# Reshaping a helical minibinder against oxalate oxidase GF-2.8

The starting design was a 68-residue minibinder that laid two helices across the strands and loops of oxalate oxidase GF-2.8 from Gracilariopsis chorda. All structures and binding outcomes here were computed, and none was checked by experiment.

Target sequence: MTRSSAPHLALLLPVLAFLTFSHARIPSRGSQTAFEVRNAFNDSAFRLPYAEARLSTFPDYSVQSLEAQQFPVLGAVDIQTRLLRIVMQPGSRLATQLHPRGNEVIHVVRGAAKISFTFESDPSLDTVLRRVTNVVRAREVALIPQGLVHDVECVSKVHPCILLSVANSADPGFVVL

Starting binder: MTPQQKRYKARAERSLKSAKKLAKREAKEELKRENGGKASPEDIKRIEAEIDAAYAKAHKAAMKWILR

On helix 1, Tyr8 and Arg11 lay against target Gln146, while Ser15, Leu16 and Ala19 covered the surface around target Leu98, Thr118 and Val149. Binder Arg11, Lys21 and Glu26 formed salt bridges with target Glu120, Asp126 and Arg131, respectively.

Helix 2 followed the target's C-terminal loop, with Tyr55 and Ala58 on target Leu177, Ala61 on Val175, and Trp65 and Ile66 on Pro100. Binder Arg68 paired with target Asp171. Each candidate was made from, and compared with, the best design at the time, called the parent sequence. Swaps always name binder residues.

## 1. Ser18Leu + Leu22Ala

The Ser18Leu + Leu22Ala variant lost predicted affinity and was set aside. Leu18 traded serine's hydrogen bond to target Ser121 for packing against Phe119, Glu120 and Leu129, while the shortened Ala22 only grazed target Leu129. Binder Arg11 also lost its salt bridge, so the new packing may not have repaid the polar contacts given up.

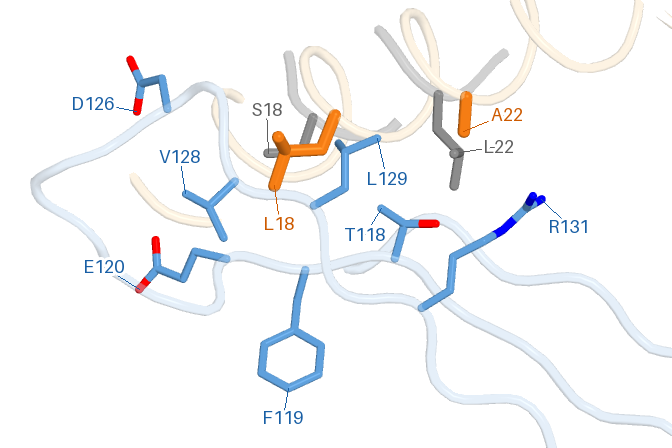
Ser18Leu + Leu22Ala, with old side chains in gray, new ones in orange, and target residues including Phe119, Glu120 and Leu129 in blue. These views use one predicted model apiece and draw its polar contacts as dashes; a bond that most other predictions lack is treated as absent in the text.

## 2. Ala12Ser + Lys60Ala

The computed effect of Ala12Ser + Lys60Ala on binding was negligible, and the parent sequence stayed. Ser12 added a hydrogen bond to target Gln146, while position 60 made no lasting target contact in either form. The new bond may only have offset the cost of removing water from the hydroxyl.

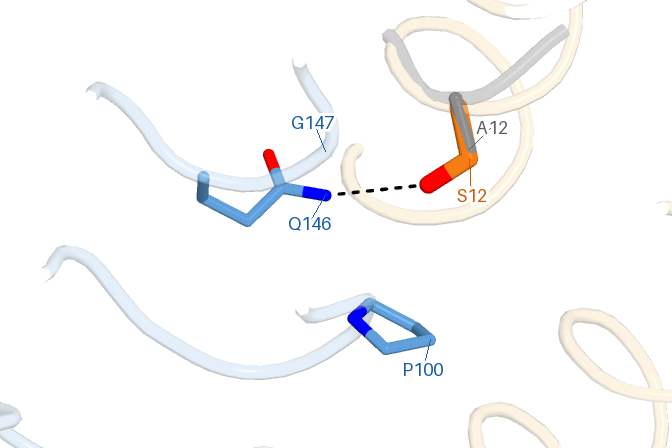
Ala12Ser beside target Pro100, Gln146 and Gly147.

## 3. Ala54Ser + Tyr55Trp + Ala62Arg

With Ala54Ser + Tyr55Trp + Ala62Arg, predicted affinity was far lower than the parent sequence's. Positions 54 and 55 had lain by target Leu177, and 62 by the nonpolar Leu98, Pro100 and Val175. Added bulk or charge plausibly crowded this face, but no reliable bound structure emerged to confirm it.

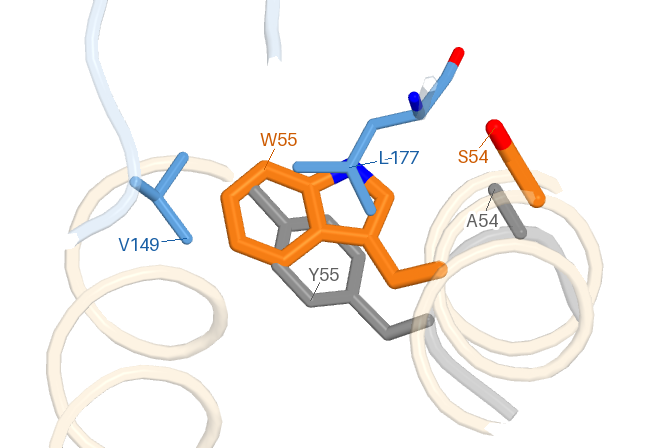
Tyr55Trp and Ala54Ser, laid onto the parent's pose, near target Val149 and Leu177.

## 4. Ser15Thr + Leu22Ile

Taking on Ser15Thr + Leu22Ile was predicted to weaken binding. Thr15 rested against target Glu120 and Leu148 but lacked serine's hydrogen bonds to the backbone of Gly147 and Val149. Ile22 stayed as loosely engaged as leucine, which suggested that branching at position 15 was the poorer fit.

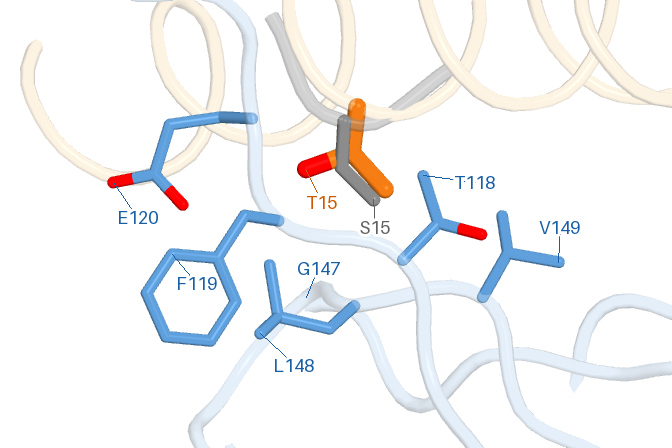
Ser15Thr among target Glu120, Gly147, Leu148 and Val149.

## 5. Tyr8Phe + Ala58Ile

Built from the parent sequence, Tyr8Phe + Ala58Ile was modelled as a much weaker binder. Tyr8 had leaned on target Arg101 and Gln146, and Ala58 on target Leu177. The candidate could not be placed with confidence. Isoleucine may have been too large for alanine's space, though the lost hydroxyl could also have mattered.

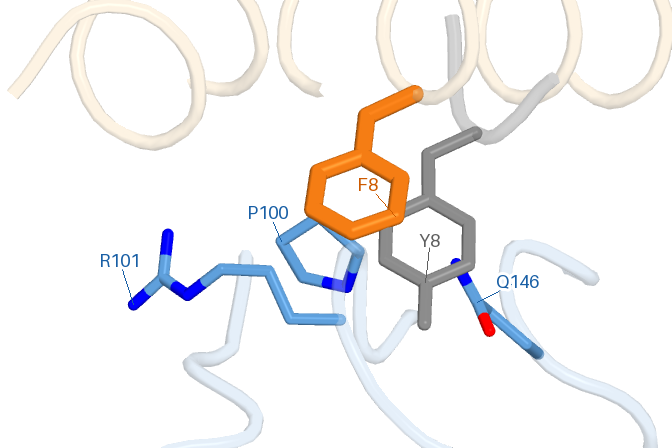
Tyr8Phe near target Pro100, Arg101 and Gln146.

## 6. Tyr8His + Ala19Asn

The Tyr8His + Ala19Asn variant suffered a large loss of predicted affinity. Its binding position was uncertain, leaving the new contacts unknown. Ala19 had fitted against target Thr118 and Val149, where a larger, polar amide was probably hard to accommodate, but the effect of His8 could not be separated.

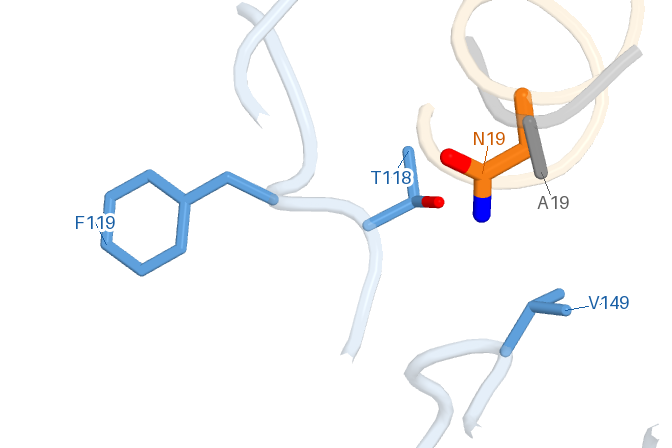
Ala19Asn, laid onto the parent's pose, facing target Thr118, Phe119 and Val149.

## 7. Tyr8Asn + Leu22Met

The computed effect of Tyr8Asn + Leu22Met on binding was strongly favorable, and this candidate became the parent sequence. Asn8 replaced aromatic packing with a hydrogen bond to target Gln146. Where leucine had only brushed the surface, Met22 settled along target Leu129, Arg130 and Arg131, probably helped by its longer, flexible chain. Either swap could have driven the gain, which came even though binder Arg11 lost its salt bridge to target Glu120.

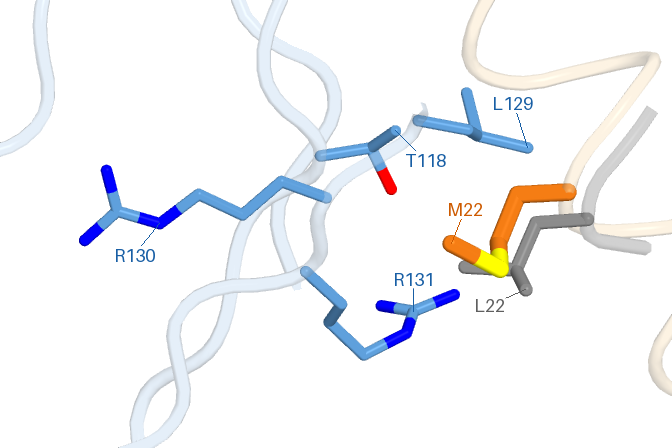
Leu22Met beside target Thr118, Leu129, Arg130 and Arg131.

## 8. Ala62Gln + Arg68Met

For Ala62Gln + Arg68Met, predicted affinity fell far below that of the new parent sequence. No dependable complex emerged. Methionine could not preserve Arg68's salt bridge to target Asp171, and glutamine may have crowded target Pro100 and Val175, which Ala62 had just skimmed.

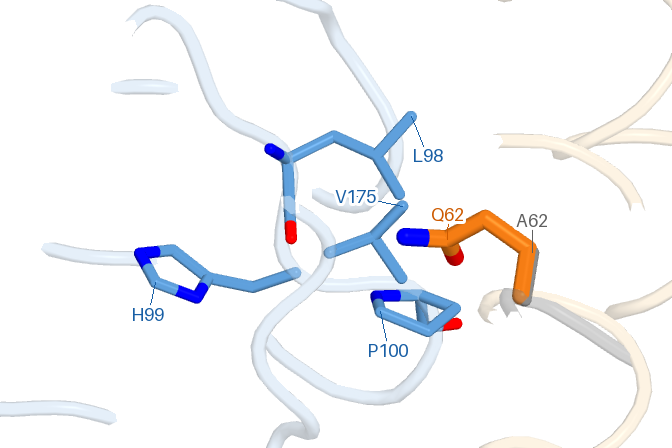
Ala62Gln, laid onto the parent's pose, near target Leu98, Pro100 and Val175.

## 9. Ala58Val + Ala61Ser

Adopting Ala58Val + Ala61Ser was expected to bring a large loss of binding. The alanines had rested on target Leu177 and Val175, and the candidate found no convincing placement. This close, nonpolar fit seemed intolerant of modest extra bulk, added polarity, or both.

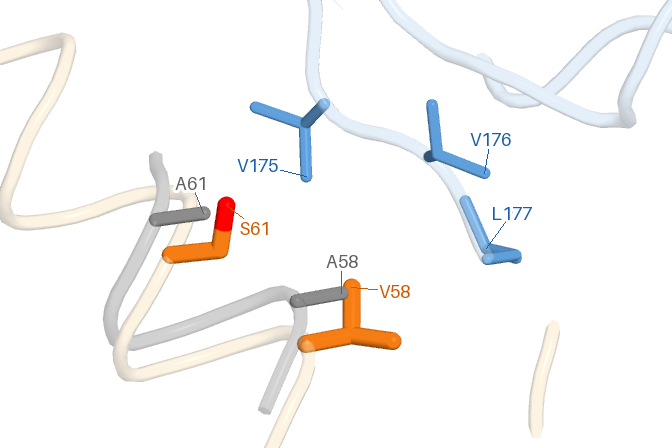
Ala58Val + Ala61Ser along target Val175, Val176 and Leu177.

## 10. Ala62Gly + Arg68Lys

Made from the parent sequence, Ala62Gly + Arg68Lys was the weaker binder in the prediction. Lys68 kept the salt bridge to target Asp171, but Gly62 no longer reached target Pro100. Binder Ala61 and Trp65 also lost their packing on target Val175 and Pro100, suggesting that helix 2 sat less snugly.

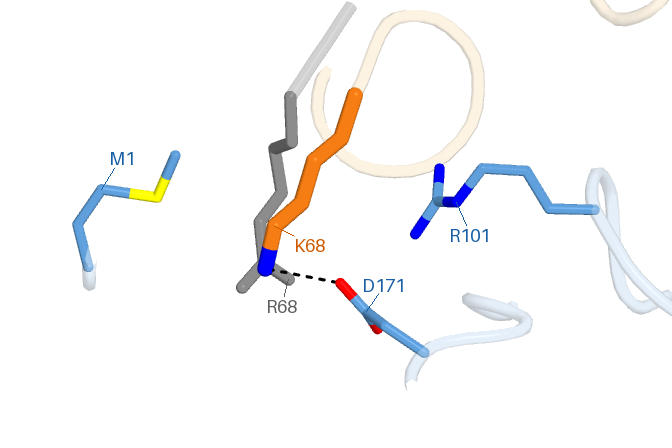
Arg68Lys beside target Arg101 and Asp171.

## 11. Ser15Gly + Tyr55Phe

The Ser15Gly + Tyr55Phe variant roughly kept its predicted affinity and was not carried forward. Gly15 gave up serine's hydrogen bond to the backbone of target Gly147, while Phe55 still covered target Leu177. Neither hydroxyl appeared essential, unless opposing effects cancelled.

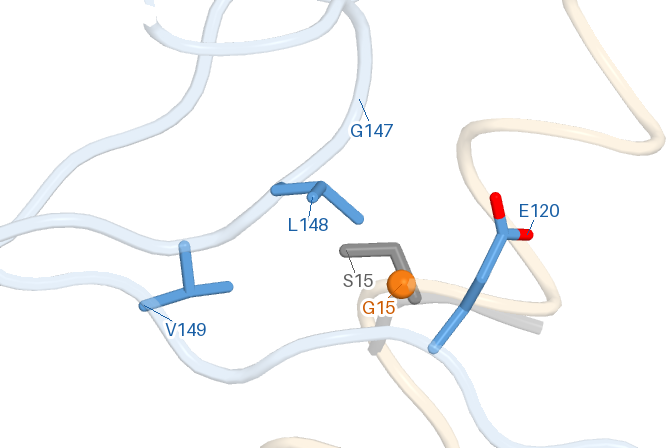
Ser15Gly facing target Gly147, Leu148 and Val149.

## 12. Ser15Gly + Ser18Ala + Ala19Gly

The modelled effect of Ser15Gly + Ser18Ala + Ala19Gly on binding was favorable, and all three swaps entered the parent sequence. Ala18 exchanged serine's contacts with target Glu120 and Ser121 for packing on Thr118 and Phe119, while the glycines touched the target only lightly.

Binder Lys17 gained a salt bridge to target Asp126, and Lys21 gained one to target Glu120 as binder Arg14 lost its own. Smaller side chains may have let helix 1 settle where the lysines better reached this acidic patch, though no single swap could be credited.

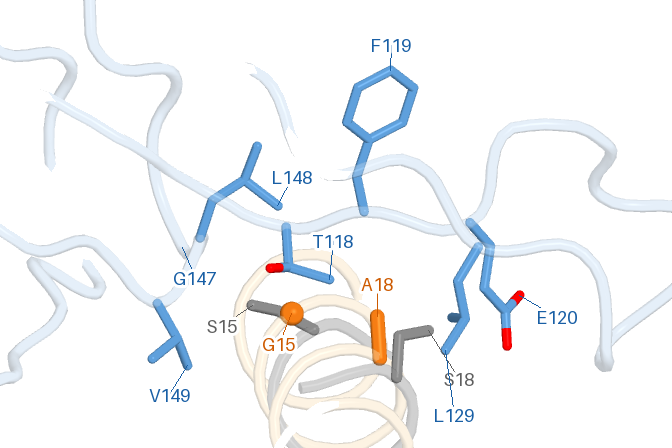
Ser18Ala and Ser15Gly near target Thr118, Phe119, Gly147 and Val149.

## 13. Lys21Asn + Glu26Lys

With Lys21Asn + Glu26Lys, computed affinity was far below the updated parent sequence's. Lys21 had paired with target Glu120 and Asp126, and Glu26 with target Arg131. The bound arrangement was unresolved, but removing one charge and reversing the other presumably undid those attractions.

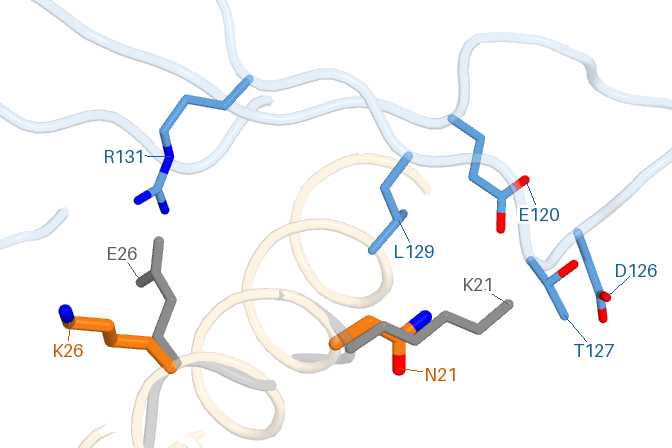
Lys21Asn + Glu26Lys, laid onto the parent's pose, near target Glu120, Asp126 and Arg131.

## 14. Lys21Glu + Arg25Lys + Glu26Arg

Introducing Lys21Glu + Arg25Lys + Glu26Arg was predicted to weaken binding sharply. No trustworthy pose resulted. In the parent's arrangement, Glu21 would have faced the target's acidic patch and Arg26 its Arg131, making repulsion a likely cause. Binder Arg25 had made only glancing contact.

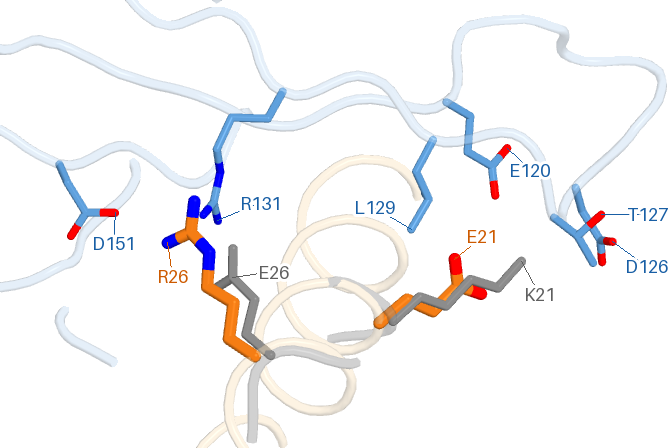
Lys21Glu and Glu26Arg, laid onto the parent's pose, facing target Glu120, Asp126 and Arg131.

## 15. Asn8Asp + Ala12Ser

Derived from the parent sequence, Asn8Asp + Ala12Ser was modelled as about equally strong and was not retained. Asp8 kept the hydrogen bond to target Gln146 and met Arg101 without forming a salt bridge. Ser12 remained as marginal a contact as alanine, consistent with the neutral result of candidate 2.

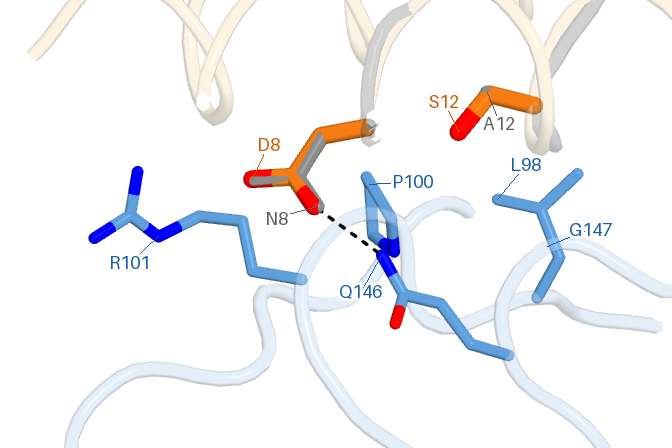
Asn8Asp + Ala12Ser beside target Pro100, Arg101 and Gln146.

## 16. Met22Gln + Ala58Leu + Arg68His

The Met22Gln + Ala58Leu + Arg68His variant lost much of its predicted affinity. The swaps put a polar group where Met22 had packed against target Thr118, Leu129 and Arg131, added bulk opposite Leu177, and largely removed the charge facing Asp171. Without a credible bound structure, the loss could not be assigned among them.

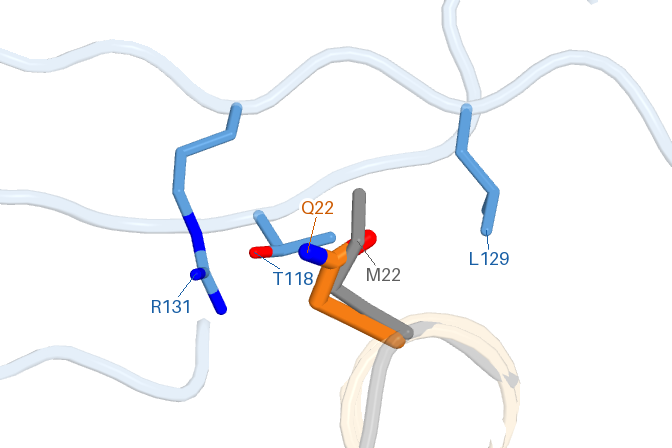
Met22Gln, laid onto the parent's pose, near target Thr118, Leu129 and Arg131.

## The resulting design and the target's preferences

Candidate 12 was the best overall, with far better predicted binding than the start. It carried Tyr8Asn + Ser15Gly + Ser18Ala + Ala19Gly + Leu22Met, all on helix 1.

Final binder: MTPQQKRNKARAERGLKAGKKMAKREAKEELKRENGGKASPEDIKRIEAEIDAAYAKAHKAAMKWILR

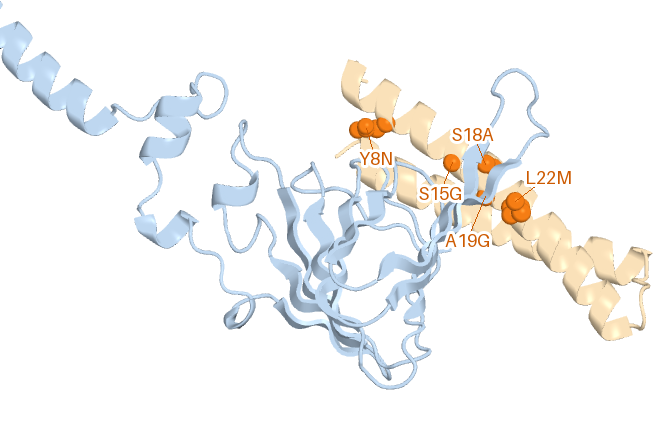
The final complex, with the target in pale blue, the binder in pale orange, and side chains that differ from the start as orange spheres.

On helix 1, the predictions favored very small residues at 15, 18 and 19, opposite target Thr118, Phe119 and the Gly147 to Val149 loop. They also favored a short hydrogen-bonding residue at 8 for target Gln146, together with methionine at 22 for target Leu129 and Arg131. Lysines at 17 and 21 matched target Glu120 and Asp126, and glutamate at 26 matched target Arg131.

On helix 2 and its tail, they favored an aromatic ring at 55, alanines at 58, 61 and 62, and arginine at 68 for target Asp171. Binder Arg11, Leu16, Trp65 and Ile66 also carried the interface but were never varied.

Because the swaps came in groups, these preferences remained inferences. The clearest predicted liabilities were candidates that enlarged positions 19, 58 or 62, or that removed or reversed the charges at 21 and 26.